The starting design is a 63-residue minibinder of three helices, modelled against a Cdc25 family phosphatase from Betaproteobacteria. The structures here are computed, and every outcome reflects a predicted assessment of the interface, not a measured affinity.

Target: MSSRPIPSPGPLASGLLAVVAFLPRLVRRVRRAGPHWIDARELSAALDRGQQPLVIDVRGSDEFHGPLGHVPASVNIPQSDLSARLPDLEASKRRRMAIVCRTDRRSARAAELLIEARFVDVAIVRGGMEQWTREGFAVARDDTP

Starting design: SPDNIAEWLSMPPFRELYRRIRRAVVADLRARGEPLDEDEIRRRTEALMRPFLRRFMEMDAAA

In silico complex, binder last:
Amino acid sequence: MSSRPIPSPGPLASGLLAVVAFLPRLVRRVRRAGPHWIDARELSAALDRGQQPLVIDVRGSDEFHGPLGHVPASVNIPQSDLSARLPDLEASKRRRMAIVCRTDRRSARAAELLIEARFVDVAIVRGGMEQWTREGFAVARDDTP
Amino acid sequence: SPDNIAEWLSMPPFRELYRRIRRAVVADLRARGEPLDEDEIRRRTEALMRPFLRRFMEMDAAA
Repeated sequence: MSSRPIPSPGPLASGLLAVVAFLPRLVRRVRRAGPHWIDARELSAALDRGQQPLVIDVRGSDEFHGPLGHVPASVNIPQSDLSARLPDLEASKRRRMAIVCRTDRRSARAAELLIEARFVDVAIVRGGMEQWTREGFAVARDDTP
Repeated sequence: SPDNIAEWLSMPPFRELYRRIRRAVVADLRARGEPLDEDEIRRRTEALMRPFLRRFMEMDAAA
């Protein structure tokens, strides 16, 4: 006499198991096709170790020179100008980039544009300059000699 | 954050995640003979998406 049949999962459970199986593909697709996220602390640590990612601040010029300051050695390219400025970044396509705005909405859009333009390693700094200053990391201001 | 579903859905790979979960929810309702109410499908799909987004973030952070 054969053993009892193994119960089949219901349609919801079967479908959700297939979603679990999809997750490694999702991770690979995001890593390959999209930008990734880093915390302000991770960027600060990378700068402290001399890893020198190219930090691009996509806020307006008034914000870059404004009261939050900016990440030391960062380059200001406002999000609205980024498409026109891509030729200026051609030599940096394979360089690690960290994209900062005030929070992270403009930087997410900027990062998508850079990935579409074939930039290889683009990170979005979570929480932008607000999080950076809240955590007390070093800022540059233009009136500092 | 896994709680901000709209932000995740602005990105195409996560729209695919949503579609796959939604398909499972619809299949469940059909198997039960229940109505295919769009608002209920959306609510269940979004609720289920949160633990998958949490798992995705764990897998993406792994070295």

The binder's second and third helices lie along a largely hydrophobic helical stretch of the target, from P11 to R31. The second helix contributes, among others, F14, L17, I21 and A24, and the third L48, F52, F56 and M59, while binder D60 forms a salt bridge with target R31. Mutations always refer to the binder, and each candidate is compared with the template, the best design so far.

## R44K/L48F/D60R

Binder R44 grazes target L12, L48 rests on L16, and D60 pairs with R31. The candidate ranks level with the template, which stays. F48 covers both L12 and L16, K44 has no stable partner, and R60 moves to target R118 and V120, hydrogen-bonding to the R118 backbone. These contacts may offset the lost salt bridge.

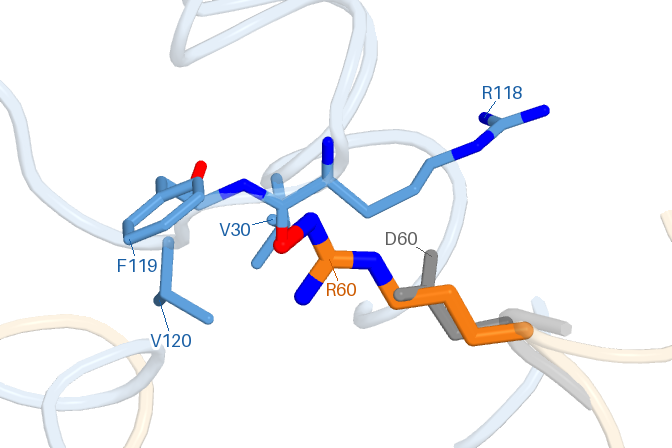
D60R beside target V30, R118, F119 and V120, with the old side chain gray, the new one orange and target residues blue. In every panel, a dashed line is a polar contact in that particular model; a bond that most other predictions lack is treated as absent in the text.

## N4D/R44K/F52I

Binder N4 has no lasting contact and R44 only skims target L12, whereas F52 spans L16, V19, V20 and L23. The result is a predicted loss. I52 reaches only V19 and L23, and neither D4 nor K44 engages the target. Reduced hydrophobic coverage is the likeliest cause.

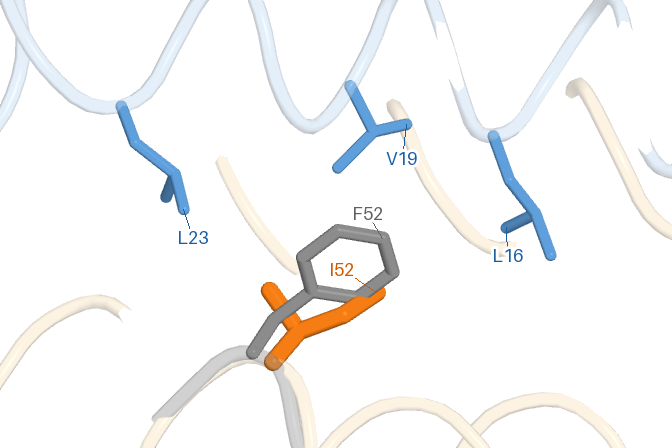
F52I with target L16, V19 and L23.

## L17F/A27Y/F52D

Here F52 changes along with L17, which lies against target F22 and L26, and A27, which brushes P11. The candidate ranks far lower and yields no reliable binding pose. Placing a carboxylate among aliphatic side chains is probably costly, though the two enlargements may also contribute.

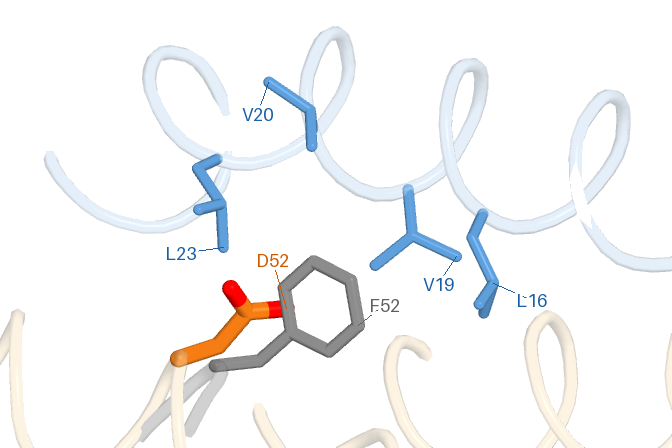
F52D on the template's pose, with target L16, V19, V20 and L23.

## L17Q/A24Q/F52L

Binder L17 touches target F22 and L26, A24 faces G15, and F52 covers the patch around V19. This combination underperforms badly in silico, leaving the binder's placement uncertain. Plausibly, polar glutamines suit the nonpolar surface poorly and leucine covers less of it than a ring.

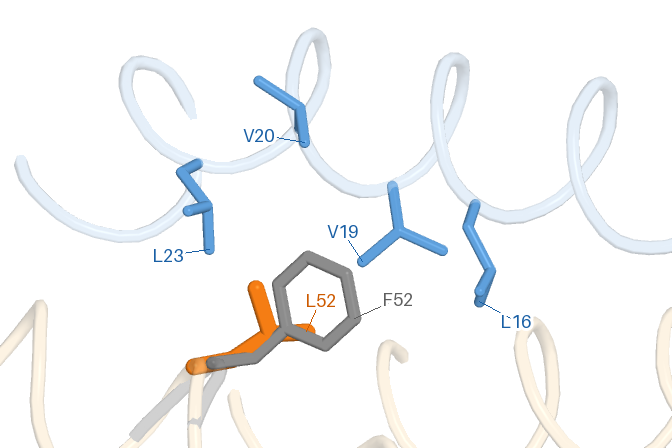
F52L on the template's pose, with target L16, V19, V20 and L23.

## L17G/V25T/F56Y

Alongside L17, these mutations replace V25, at the edge of target L12, and F56, which sits on L26, V27 and V30. Binding is predicted to be severely impaired, and no dependable complex emerges. Glycine removes a packing side chain and tends to destabilize helices, while tyrosine brings a hydroxyl to a nonpolar site; either could be responsible.

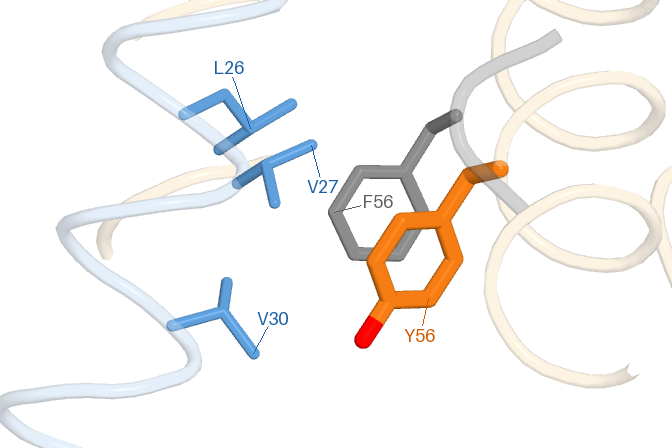
F56Y on the template's pose, with target L26, V27 and V30.

## R44Q/F52Y/R55I

Binder R44 lies marginally against target L12, while F52 and R55 share L23. The candidate ranks much worse, without a trustworthy pose. The hydroxyl of Y52 may lack a partner in the hydrophobic patch, but its effect cannot be separated from the others.

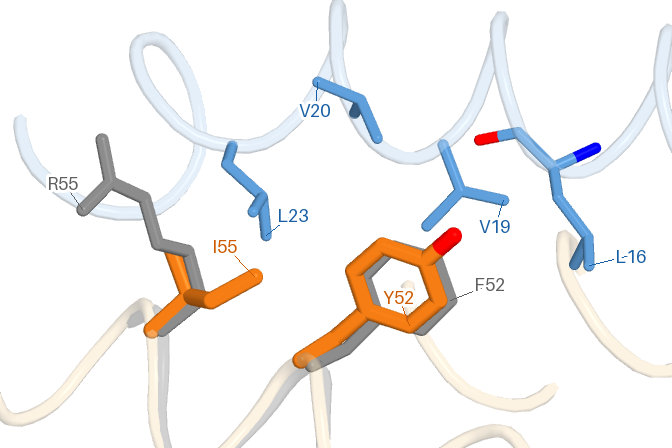
F52Y and R55I on the template's pose, with target L16, V19, V20 and L23.

## E7F/F14Y/F52V

Binder E7 has no steady partner, F14 meets target L26 and V30, and F52 extends from L16 to L23. A large predicted loss follows, and the model cannot place the binder with confidence. Valine is probably too small to replace F52, and Y14 adds polarity at another hydrophobic contact.

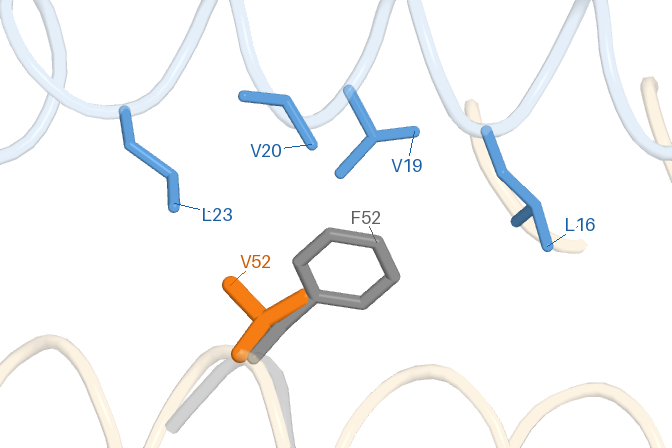
F52V on the template's pose, with target L16, V19, V20 and L23.

## E7Y/F56L/M59L

E7 is again free of the target, whereas binder F56 and M59 flank target V27, with M59 also reaching L23 and P24. The candidate falls far down the ranking, its pose unresolved. Both leucines preserve hydrophobicity, which suggests that shape and reach matter too, unless Y7 is to blame.

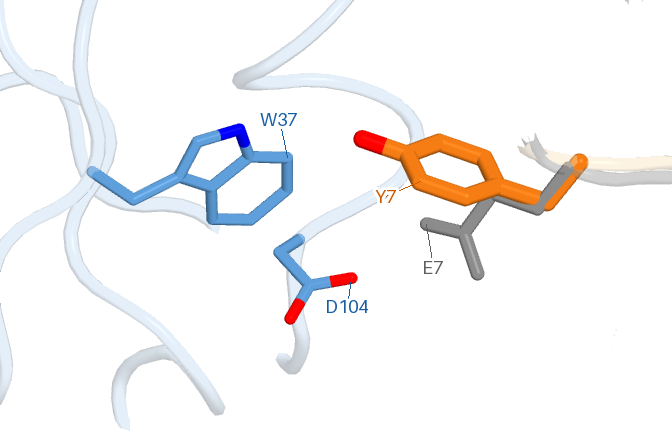
E7Y on the template's pose, with target W37 and D104.

## I21V/L48F/R55L

Binder I21, L48 and R55 contact target V19, L16 and L23, respectively. Mutating them together is predicted to impair binding sharply, and no convincing arrangement is found. Since F48 was tolerated in an earlier combination, suspicion falls more on the shorter V21 or on L55.

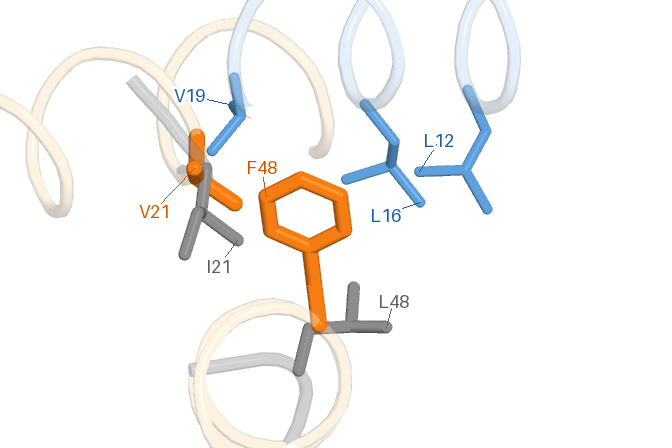
L48F and I21V on the template's pose, with target L12, L16 and V19.

## A24I

The methyl group of binder A24 faces target G15. Isoleucine here ranks lower, even though it touches L12 and L16 as well as G15. The contacts do not account for this result.

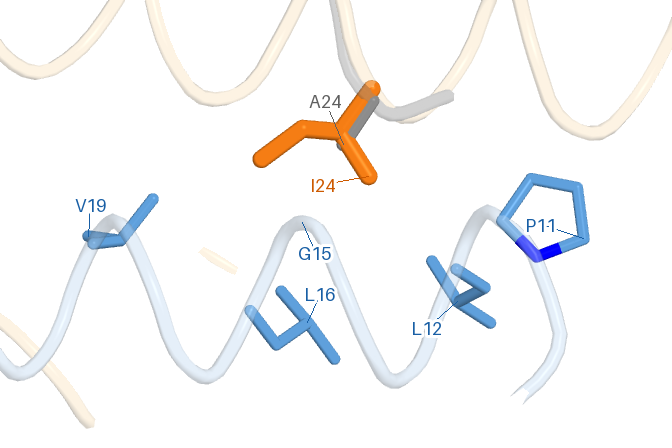
A24I with target P11, L12, G15, L16 and V19.

## R20K/L48G/M59Y

Binder R20 rests on target F22 near the like-charged R25, L48 meets L16, and M59 lies over L23, P24 and V27. The candidate heavily underperforms the template in silico and has no credible pose. Glycine may weaken both the third helix and its packing, and a rigid tyrosine may fit less readily than methionine.

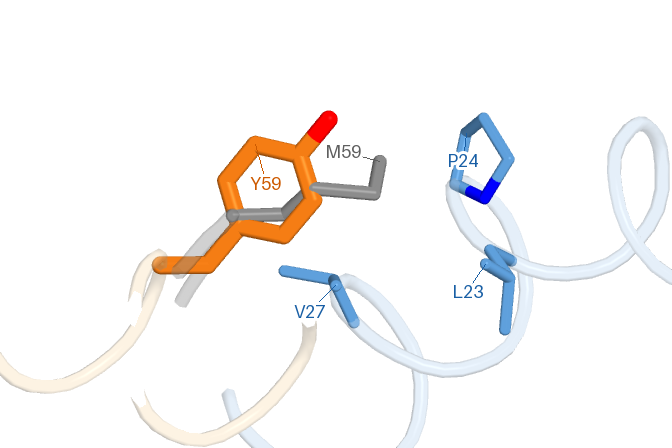
M59Y on the template's pose, with target L23, P24 and V27.

## W8H/R55Q/D60L

Binder W8 makes no persistent contact, R55 leans on target L23, and D60 holds R31 through a salt bridge and a backbone hydrogen bond. The candidate ranks higher and becomes the template. H8 meets target R96 and hydrogen-bonds to D121, while Q55 retains L23. L60 keeps the backbone bond and trades the salt bridge for packing against V27, V30 and V120. Binder M11 and M57 also engage, although F14 loses its contacts. The gain probably reflects a footprint extended toward target V120 and D121, but cannot be assigned to one mutation.

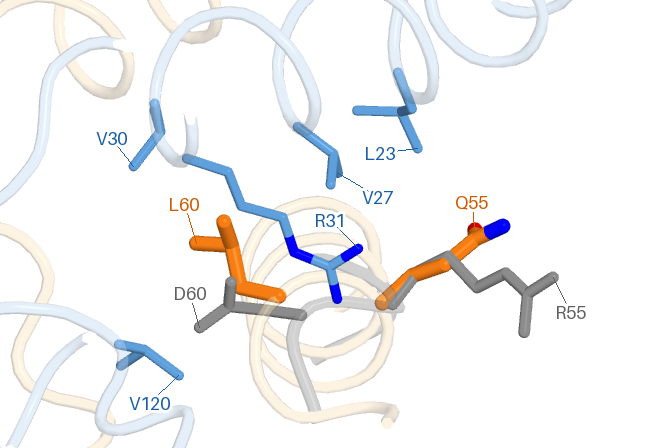
D60L and R55Q with target L23, V27, V30, R31 and V120.

## H8V

In the new template, binder H8 lies against target R96 and hydrogen-bonds to D121. Valine gives a predicted loss. It holds no stable contact, and binder M11 and M57 lose target V30 and R94, respectively. The imidazole appears to anchor this region in a way that a short nonpolar group cannot.

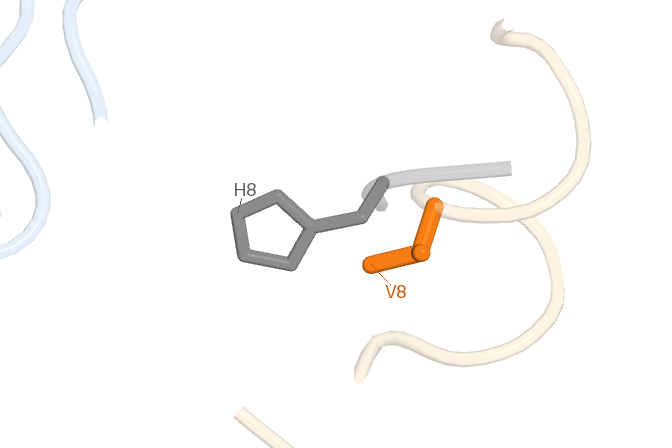
H8V, with no target residue near enough to be drawn.

## L48Y

Binder L48 contacts target L16. Tyrosine leaves the ranking essentially unchanged, and the template is retained. Like phenylalanine earlier, it adds L12, so this position seems to accommodate a ring without profiting from it.

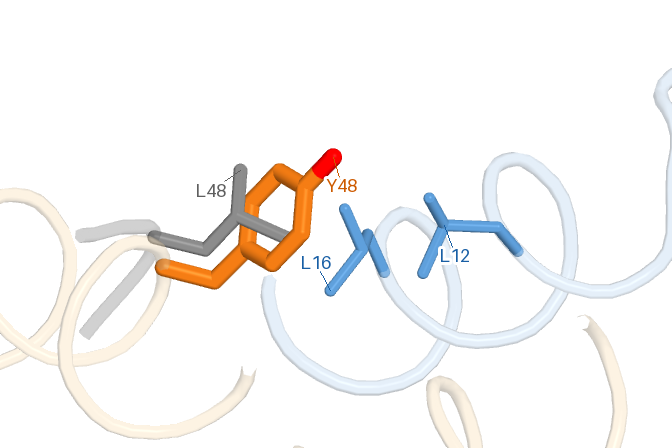
L48Y with target L12 and L16.

## F52W

Binder F52 now covers target L16, V19 and V20. With tryptophan, the design ranks far worse. W52 keeps only V20, and neighboring binder L48 loses L16. The larger indole probably cannot seat itself where the phenyl ring fits.

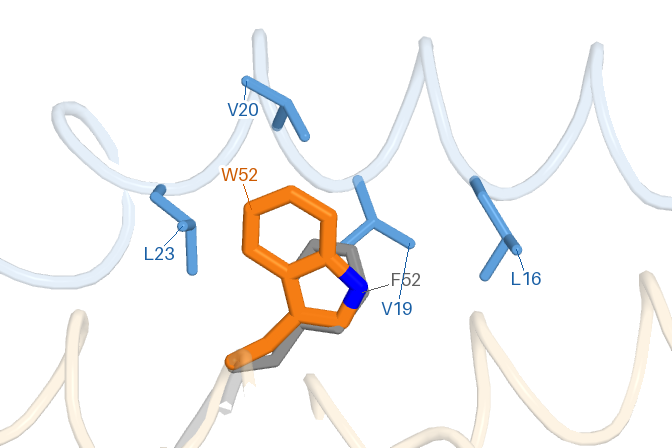
F52W with target L16, V19, V20 and L23.

## M11F/A24I/M49S

Binder M11 touches target V30, H36 and D121, A24 faces G15, and M49 has no regular partner. This candidate outperforms the template in silico and replaces it. F11 keeps the same neighbors, I24 adds L12 and L16, and S49 remains unengaged. Binder H8 also gains a hydrogen bond to the target R94 backbone. The ring of F11 may fill its site better, but no mutation is isolated here; A24I alone ranked lower in the starting design, so either its effect depends on context or the others outweigh it.

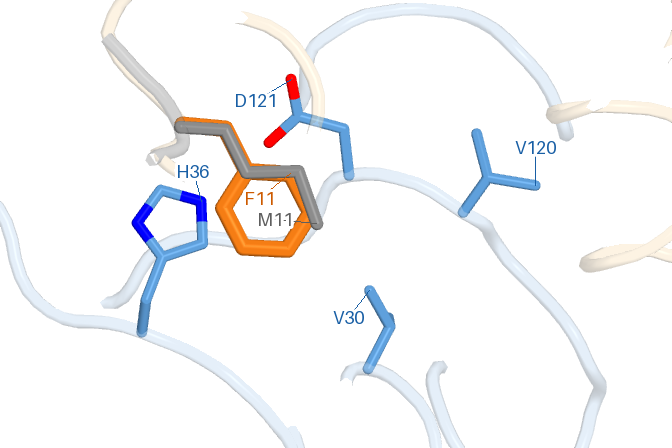
M11F with target V30, H36, V120 and D121.

## E16W

Binder E16 lies against target F22 and forms a salt bridge with R29. Tryptophan is predicted to improve binding and is carried forward. W16 gives up the salt bridge but covers both F22 and L26, while binder R20 leaves F22 and E58 gains target R94. Burying hydrophobic surface seems to be worth more here than the ion pair.

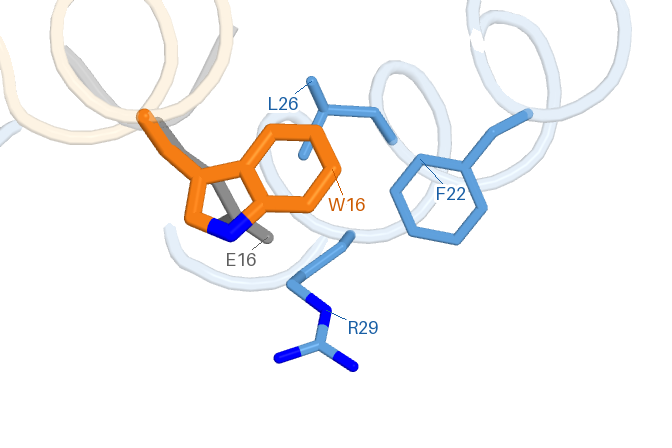
E16W with target F22, L26 and R29.

## E7N

Binder E7 has by now settled against target Q51 and Q52, hydrogen-bonding to the Q52 backbone. Asparagine ranks lower and is not adopted. N7 only brushes Q51 and R96, probably because the shorter, uncharged side chain cannot maintain that bond.

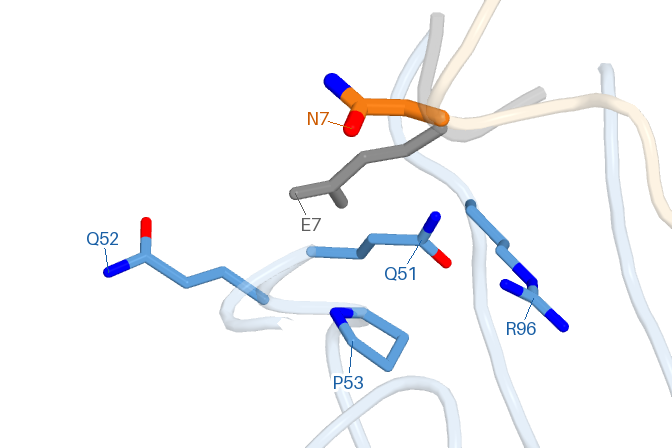
E7N with target Q51, Q52, P53 and R96.

## The resulting design and the target's preferences

The best design carries W8H/M11F/E16W/A24I/M49S/R55Q/D60L. It ranks far above the starting design, and its interface is predicted with confidence.

Final design: SPDNIAEHLSFPPFRWLYRRIRRIVVADLRARGEPLDEDEIRRRTEALSRPFLRQFMEMLAAA

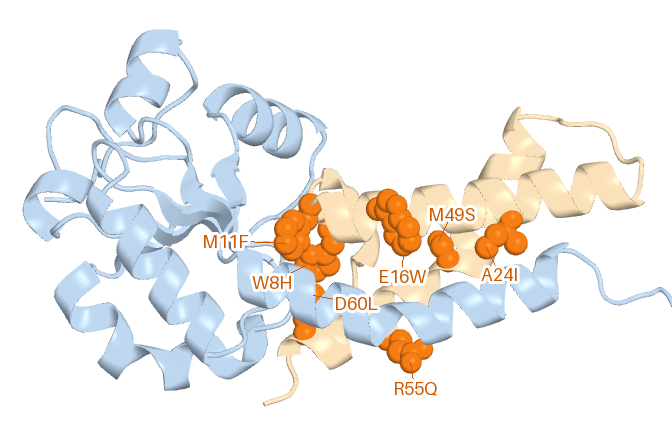
The final complex, with the target pale blue, the binder pale orange and side chains that differ from the start as orange spheres.

The predictions favor well-fitted hydrophobic coverage of the target's helical stretch. Binder position 52 prefers phenylalanine against target L16, V19 and V20: every candidate replacing it ranks lower, although only tryptophan is tested alone. Tryptophan suits binder position 16, over target F22 and L26. Binder L17, F56 and M59 cover target L23 to V27 and are best retained, on the evidence of combined mutations. F11 and L60, both near target V30, likewise have only joint support, and binder position 48 tolerates leucine or a ring.

Beyond this core, the models favor polar side chains that can reach hydrogen-bond partners: binder H8 with target D121 and the R94 backbone, and binder E7 with the Q52 backbone. Shortening either is a predicted loss. Glycine, polar or charged replacements for the core hydrophobic residues, and excess bulk at position 52, are best avoided, whereas the salt bridges from binder positions 16 and 60 appear dispensable when nonpolar packing takes their place.